Replacements in an antibody Fv against a Nif11 domain-containing protein from Desulfovibrionaceae

Target sequence: MTLIEHGELVRRALEYVQEERCRRPDAPLSSLLDEAGMRFNLTPLDAAQLARLFSETGQEPSAPCKR

Starting Fv, numbered sequentially along each chain: VH: QVQLVQSGAEVKKPGSSVKVSCKASGGSSTVLFISWVRQAPGQGLEWMGWILAIFGTTNYAQKFQGRVIITADESSNTAYMELNSLKSEDTAVYYCAKRRPYFDSSGSLNLRGPMHIWGQGTMVTVSS VL: DIVLTQTPLSLPVSLGDQASISCRSSQSVLDSNGNNYLHWYLQKPGQSPKLLIYKASNRASGVPDRFSGSGSGTDFTLKISRVEAEDLGVYFCSQTGDESPTTFGAGTKLELK

The predicted pose of the binder on its target:
């Protein structure tokens, strides 16, 4: 079992969600968050915090899709 | 509906340490992005540092570097500030305050939001 | 560190007066997206600070429209169009950095003449 720092996995998960929102703009955010949690093996607490980051900040920025 | 509740007042001797807690309650899970700010009697506000618990990231004011340790326990929604080697000039009310991260127009995570929710403050008195 | 200079440090008023408080930053707080990371707080006697204005000009929830913020870059102003008794206290400006420290102005005490 490879030990990866907790915050690093969550950062990767965030990057994944942001890239996939760009690639799949019609995908529900909840589905992308579920994919990230599974892909990066997030704990339930970290997955919830990641979802909260998107919901509490109110943050669908109007910016073009980033590369 | 999120509230920050801090631990009770403390009286400390010079050279000792204090650890103040700050529990976020109300609503479900919240992003634990907590700043610590102190205010000596009759004085202004002095920022000490912050923690963004989801990434385990901290940032400390240079004045407190080496004396302050800010930690968090996400499972209990609680942040902590420990100040070591206390001096009489450390007598102050210590506040925790929640900041809000947001995504800016480029989609990047922005940490420059205001402190929009404040705890009730914890009086720490350092006297011999 | 970015130094914030507030003027005046004490502002005696009568109720109903207009009040104006200045905050000058030693470095620009404007980012490339046009955001000014300068915020205003009010601390009433015996209370915790409360957010009034964020990002120079945005009123926080529940803040009356008699409060307004303006300015950009290094020069910022908080105005109160008609001072009420509940507005008395100490006003602080603050700037927030991403990697750099958060700093506060020294405060402006709004008090009755």
């Amino acid at each position: 079992m490879t030990l990866i720092e907790h915050g690093e996995l969550v950062r990767r998960a965030l990057e994944y969600v942001q890239e996939e929102r760009c690639r799949r703009p019609d995908a529900p955010l909840s589905s992308l968050l579920d994919e990230a949690g599974m892909r990066f093996n997030l704990t339930p607490l970290d997955a919830a915090q990641l979802a909260r980051l998107f919901s509490e900040t109110g943050q669908e920025p109007s910016a073009p899709c980033k590369r | 509906q999120v509230q920050l509740v801090q631990s009770g007042a403390e009286v400390k001797k010079p050279g000792s340490s204090v650890k103040v807690s700050c529990k976020a309650s109300g609503g479900s899970s919240t992003v634990l992005f907590i700043s610590w700010v102190r205010q000596a009697p009759g004085q202004g506000l002095e920022w000490m540092g912050w923690i963004l618990a989801i990434f385990g990231t901290t940032n400390y004011a240079q004045k407190f570097q080496g004396r302050v340790i800010i930690t968090a326990d996400e499972s209990s929604n609680t942040a902590y500030m420990e100040l070591n080697s206390l001096k009489s000039e450390d007598t102050a009310v210590y506040y925790c305050a929640k900041r809000r991260p947001y995504f800016d127009s480029s989609g990047s995570l922005n940490l420059r939001g205001p402190m929009h929710i404040w705890g009730q403050g914890t009086m720490v008195t350092v006297s011999s | 560190d970015i130094v914030l200079t507030q003027t005046p440090l004490s502002l005696p008023v009568s109720l109903g007066d207009q009040a104006s408080i200045s905050c000058r930053s030693s470095q620009s707080v404007l980012d490339s997206n046009g955001n000014n990371y300068l915020h205003w707080y009010l601390q009433k006697p015996g209370q915790s600070p409360k957010l009034l204005i964020y990002k120079a000009s945005n009123r926080a929830s529940g803040v009356p429209d008699r409060f307004s913020g303006s300015g950009s870059g290094t020069d910022f102003t908080l105005k109160i169009s008609r001072v009420e008794a509940e507005d008395l206290g100490v006003y602080f400006c603050s700037q927030t950095g991403d990697e750099s420290p958060t700093t506060f102005g020294a405060g402006t005490k709004l008090e009755l003449k």

All structures and outcomes here were computed from models of the binding interface, not measured.

1. VH L52F + T57E changed CDR-H2, where L52 had no stable contact and T57 hydrogen-bonded to the target's R11. The result was a predicted gain and became the running best. F52 only grazed target L53, while E57 formed a salt bridge with R11. That charge pairing probably helped, though neither replacement was tested alone.

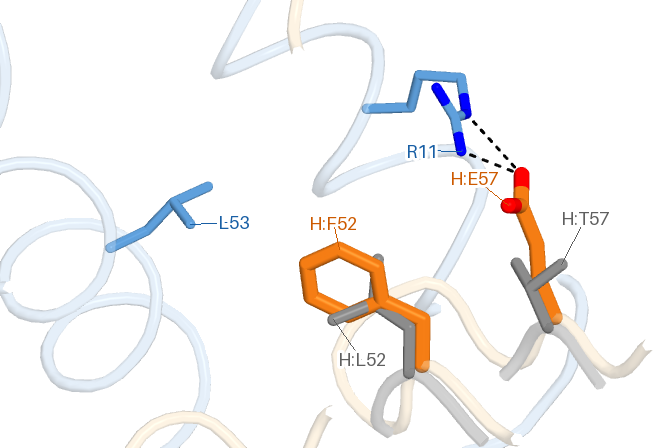
VH T57E and L52F near target R11 and L53, with old side chains gray, new ones orange and target residues blue. Throughout, dashed lines are the polar contacts of just the one model drawn; the text follows the consensus of the predictions, so the two can differ.

2. In VH F55D + E57Q + P101A, F55 had rested against target V10, R11 and L14, E57 had paired with R11, and P101 in CDR-H3 had touched target L53. The step came out behind in the prediction and was dropped. D55 took over the salt bridge but lost V10 and L14, Q57 had no lasting contact, and A101 brushed target T57. Moving the charge apparently did not make up for the lost hydrophobic packing.

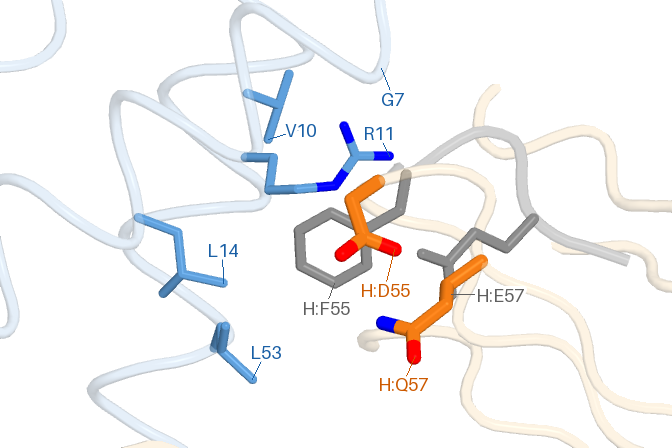
VH F55D and E57Q with target V10, R11, L14 and L53.

3. VH R99N + P101L + S108R altered CDR-H3, where only P101 of the three had touched the target, at L53. This was computed to be favorable and became the running best. N99 stayed unengaged, L101 lightly met target L53, T57 and G58, and R108 grazed Q18. Nearby, VH F103 gave up packing with L14 and L53, but it and VH D104 gained backbone hydrogen bonds to target G58 and Q59, respectively. The benefit may have come from reseating the loop as a whole.

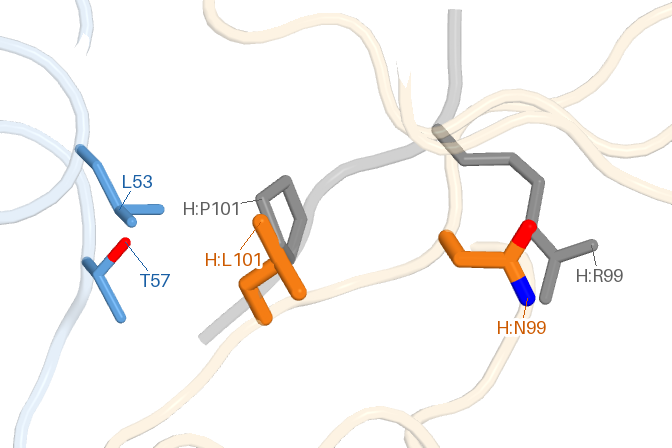
VH P101L and R99N with target L53 and T57.

4. VH T30S + H116D replaced a CDR-H1 threonine hydrogen-bonded to target E56 and a CDR-H3 histidine with no stable contact. The pair was predicted to be harmless, with no clear gain, so the running best stood. S30 kept the bond, as another hydroxyl could, and leaned on target R52, while D116 remained unengaged. VH V31 lost contacts, but VH L32 reached target L53, perhaps compensating.

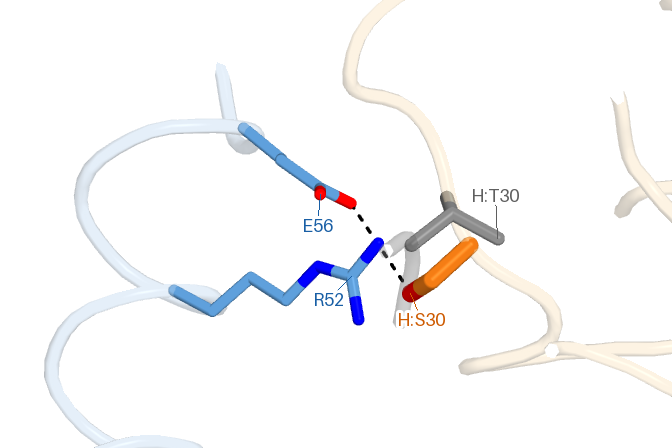
VH T30S with target R52 and E56.

5. Before VH S29A + Y102D, S29 in CDR-H1 lay against target R52 and Y102 in CDR-H3 against target E60. A large predicted loss followed, and the pair was discarded. A29 made a backbone hydrogen bond to R52, but D102 held no contact, and VH F103 lost its bonds to target G58 and Q59. Trading a ring for a negative charge beside a glutamate may have unsettled the loop.

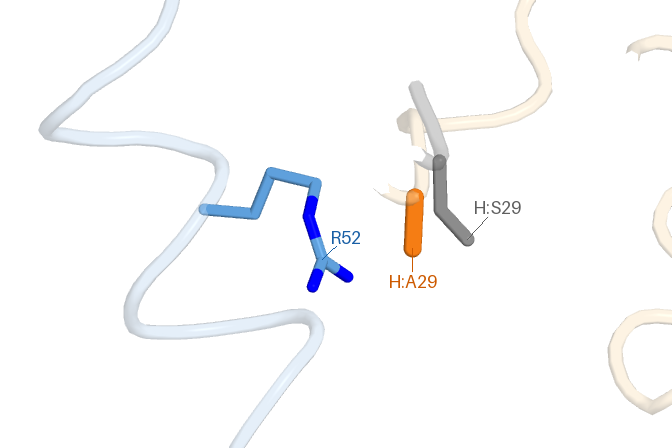
VH S29A with target R52.

6. VH P114A + VL N33D + VL P101S changed residues in CDR-H3, CDR-L1 and CDR-L3 that had no persistent target contact. The combination was predicted to be harmful and was not kept. The new residues made none either, yet VH F103 again lost its hold on target G58 and Q59. Prolines restrict the backbone, so removing them may have loosened the loops.

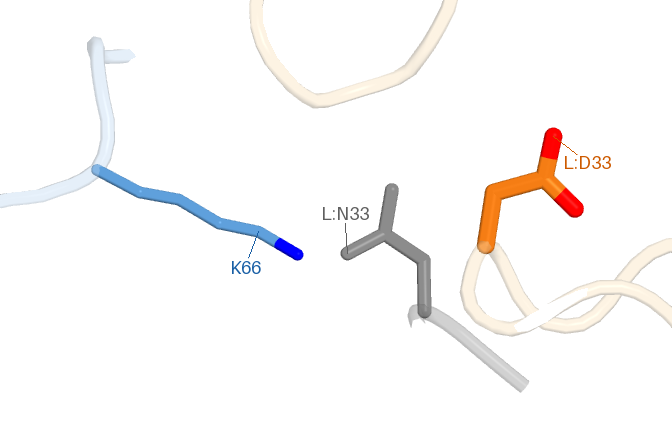
VL N33D with target K66.

7. VH T30S + VH P114A + VL G97I involved the threonine bonded to target E56 and two residues without contacts, the glycine lying in CDR-L3. It was computed to be unfavorable, leaving the running best unchanged. S30 kept the bond, A114 and I97 stayed unengaged, and VH V31 slipped off target R52 and L53. Step 4 had shown that slip without a predicted cost, so altered loop shape from P114A or G97I seemed the likelier cause.

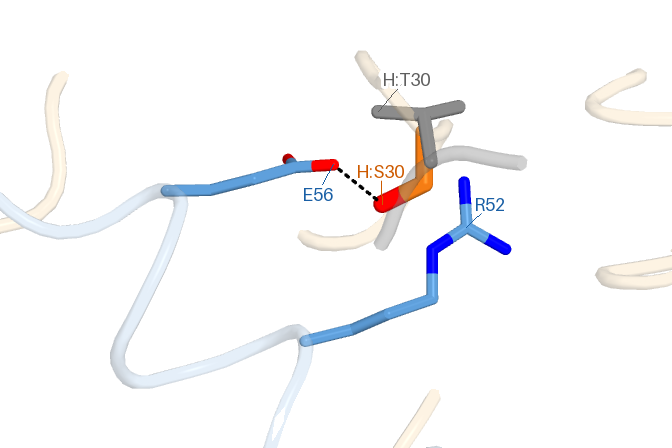
VH T30S beside target R52 and E56.

8. For VH Y102T + R108H, the tyrosine had lain against target E60 and the arginine had skimmed Q18. The pair came out far behind in the prediction and was set aside. T102 touched target G58 and E60 and hydrogen-bonded to E60, while H108 had no stable partner, and VH F103 lost its packing with Q59. The contacts did not explain so large a drop, though the tyrosine's bulk may have supported the loop.

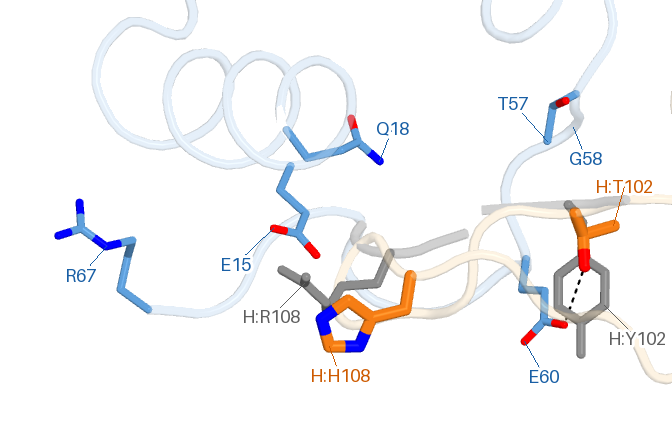
VH Y102T and R108H with target Q18, G58 and E60.

9. VH S29L replaced only the serine resting against target R52. It was predicted to be helpful and became the running best. L29 itself had no stable contact, but CDR-H1 shifted: VH S28 met R52, while VH T30 and V31 settled against target Q49 and gave up their hydrogen bonds to E56. The leucine probably acted indirectly, through the position of the loop.

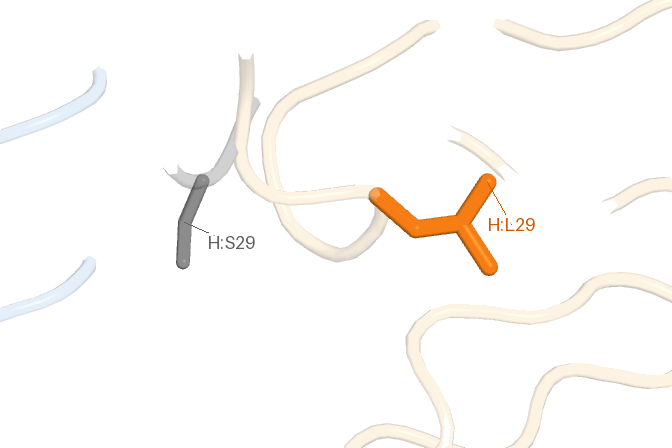
VH S29L, with the old binder overlaid on the new pose.

10. VH G56N added a side chain in CDR-H2 where glycine had just reached target G7. The prediction was essentially unchanged, and the glycine stayed. N56 grazed target L3, and VH S105 lost a backbone hydrogen bond to E60. There seemed to be room here, but little for an asparagine to gain.

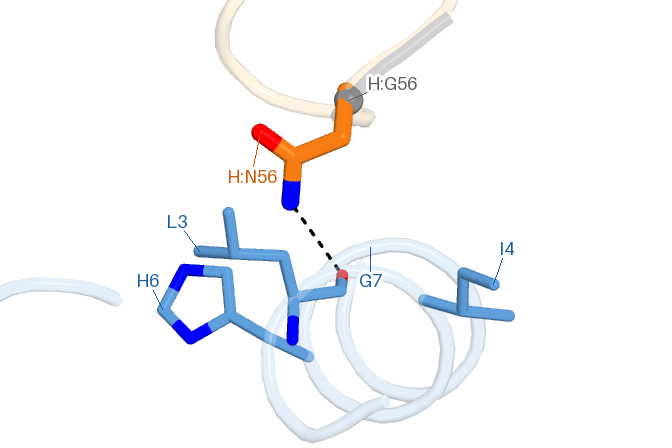
VH G56N with target L3, I4, H6 and G7.

11. VH F55Q replaced the ring seated against target V10, R11 and L14. This brought a large predicted loss and was rejected. Q55 still reached R11 and L14 but not V10, and a new salt bridge from VH R108 to target E15 did not offset the change. A flexible polar side chain was probably a poor cover for this largely nonpolar patch.

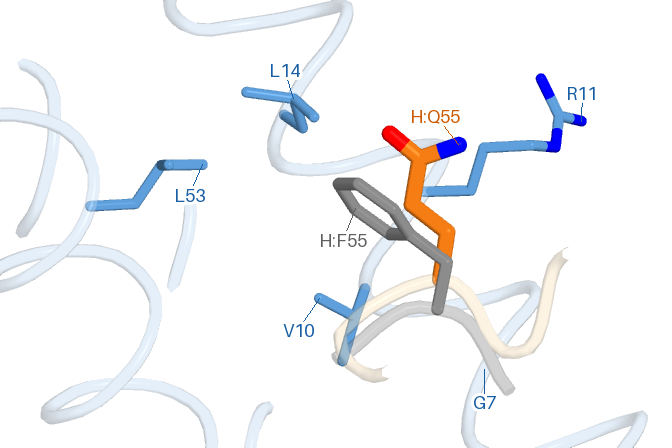
VH F55Q with target V10, R11 and L14.

12. VH F55W + VL K55L changed that same ring and a CDR-L2 lysine salt-bridged to target E60. The pair was computed to be strongly unfavorable and was not carried forward. W55 kept only R11, and VL L55 merely brushed E60. A poorly fitting larger ring and the lost charge pair could each have contributed.

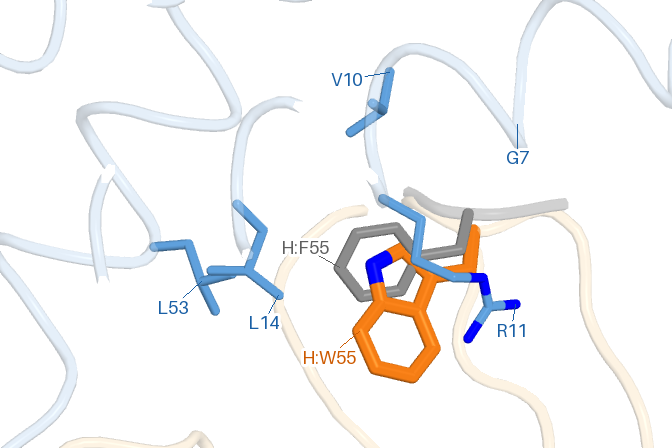
VH F55W with target V10, R11 and L14.

13. In VH Y102S + S105Q + R108N, Y102 had touched target E60, S105 had made a backbone hydrogen bond to it, and R108 sat near the like-charged target R67. The step came out behind in the prediction, and the running best remained. S102 grazed target T57, Q105 grazed P64 and C65, and N108 was unengaged. VH F103 lost its backbone pairing with G58 and E60, which probably outweighed any relief of repulsion.

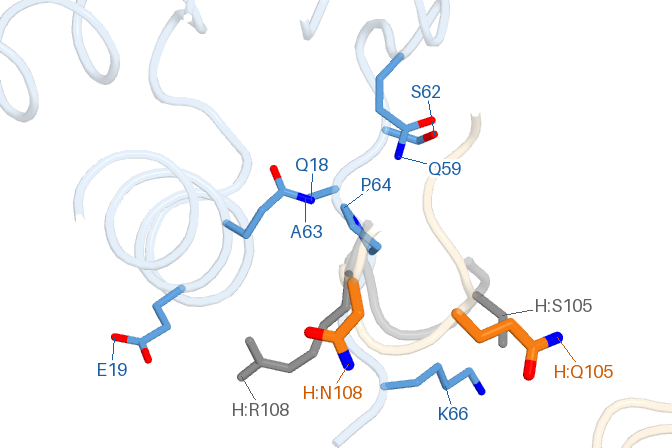
VH S105Q and R108N with target Q18, Q59, P64 and K66.

14. VH G56F + E57S + D104E replaced the glycine near target G7, the glutamate paired with R11, and an aspartate with a backbone hydrogen bond to Q59. The outcome was a predicted loss, so none was kept. F56 lay against target L3, H6 and G7, and E104 retained the bond, but S57 only skimmed R11 and VH L109 left target L14. The broken salt bridge plausibly cost more than the new ring supplied.

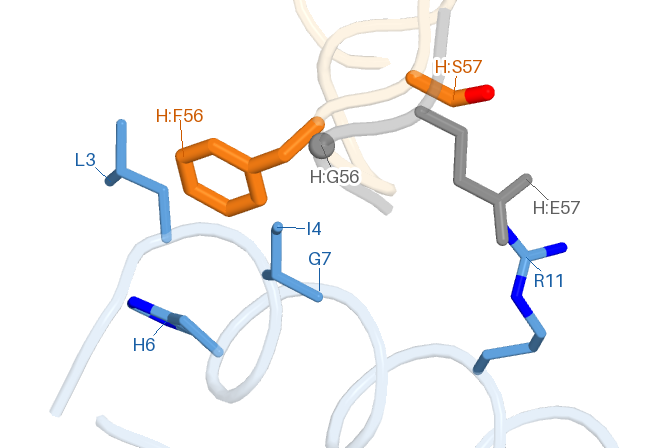
VH G56F and E57S with target L3, H6, G7 and R11.

15. VH F55Y added a hydroxyl to the ring touching target V10, R11 and L14. It was predicted to be very harmful and was dropped. Y55 held only R11. Like aspartate, glutamine and tryptophan, it lost V10, suggesting that the patch needed both the shape and the nonpolar character of phenylalanine.

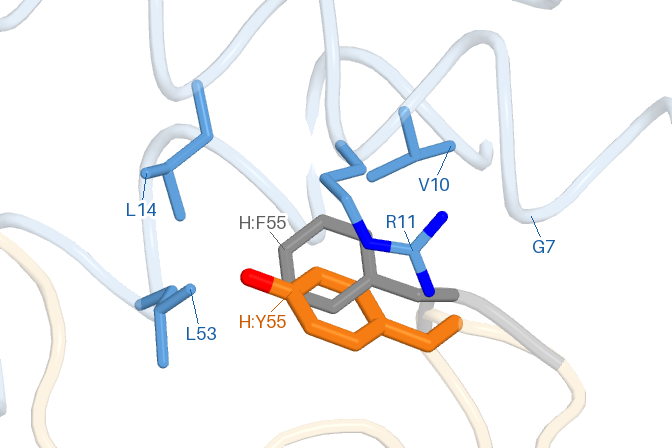
VH F55Y with target V10, R11 and L14.

The best design overall came from step 9 and carried VH S29L + L52F + T57E + R99N + P101L + S108R. It came out far ahead of the start in the prediction, with a confidently modelled interface.

Its sequence: VH: QVQLVQSGAEVKKPGSSVKVSCKASGGSLTVLFISWVRQAPGQGLEWMGWIFAIFGETNYAQKFQGRVIITADESSNTAYMELNSLKSEDTAVYYCAKNRLYFDSSGRLNLRGPMHIWGQGTMVTVSS VL: DIVLTQTPLSLPVSLGDQASISCRSSQSVLDSNGNNYLHWYLQKPGQSPKLLIYKASNRASGVPDRFSGSGSGTDFTLKISRVEAEDLGVYFCSQTGDESPTTFGAGTKLELK

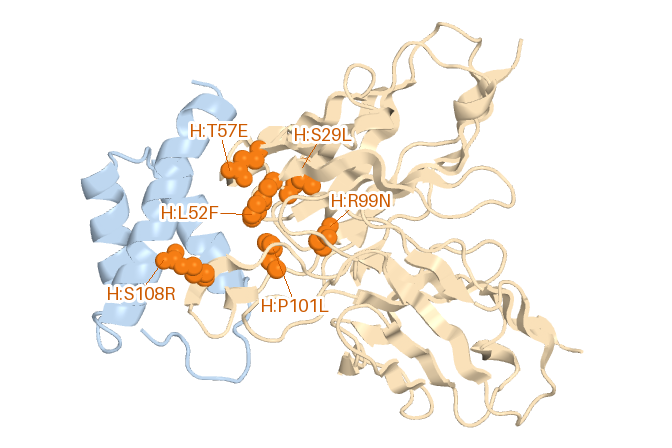
The final complex, with the target pale blue, the binder pale orange and side chains differing from the start as orange spheres.

Against this target, the predictions favored hydrophobic cover for the helical patch at V10, R11 and L14, supplied by VH I54 and especially F55, with an acidic VH E57 paired to R11. They favored a CDR-H3 that laid VH F103 against target L14, Q18 and F54 and made backbone hydrogen bonds along G58 to E60, with VH L109 also covering L14. Target E60 was met by the ring of VH Y102 and the positive charge of VL K55, although neither was changed alone. In CDR-H1, leucine was preferred to serine at VH 29, with small neighbors against target Q49, R52 and L53.

The predictions argued against polar or larger residues at VH 55. With less certainty, because the replacements came in groups, they also disfavored shrinking VH Y102, breaking either salt bridge, and changing loop prolines such as VH P114 that made no target contact.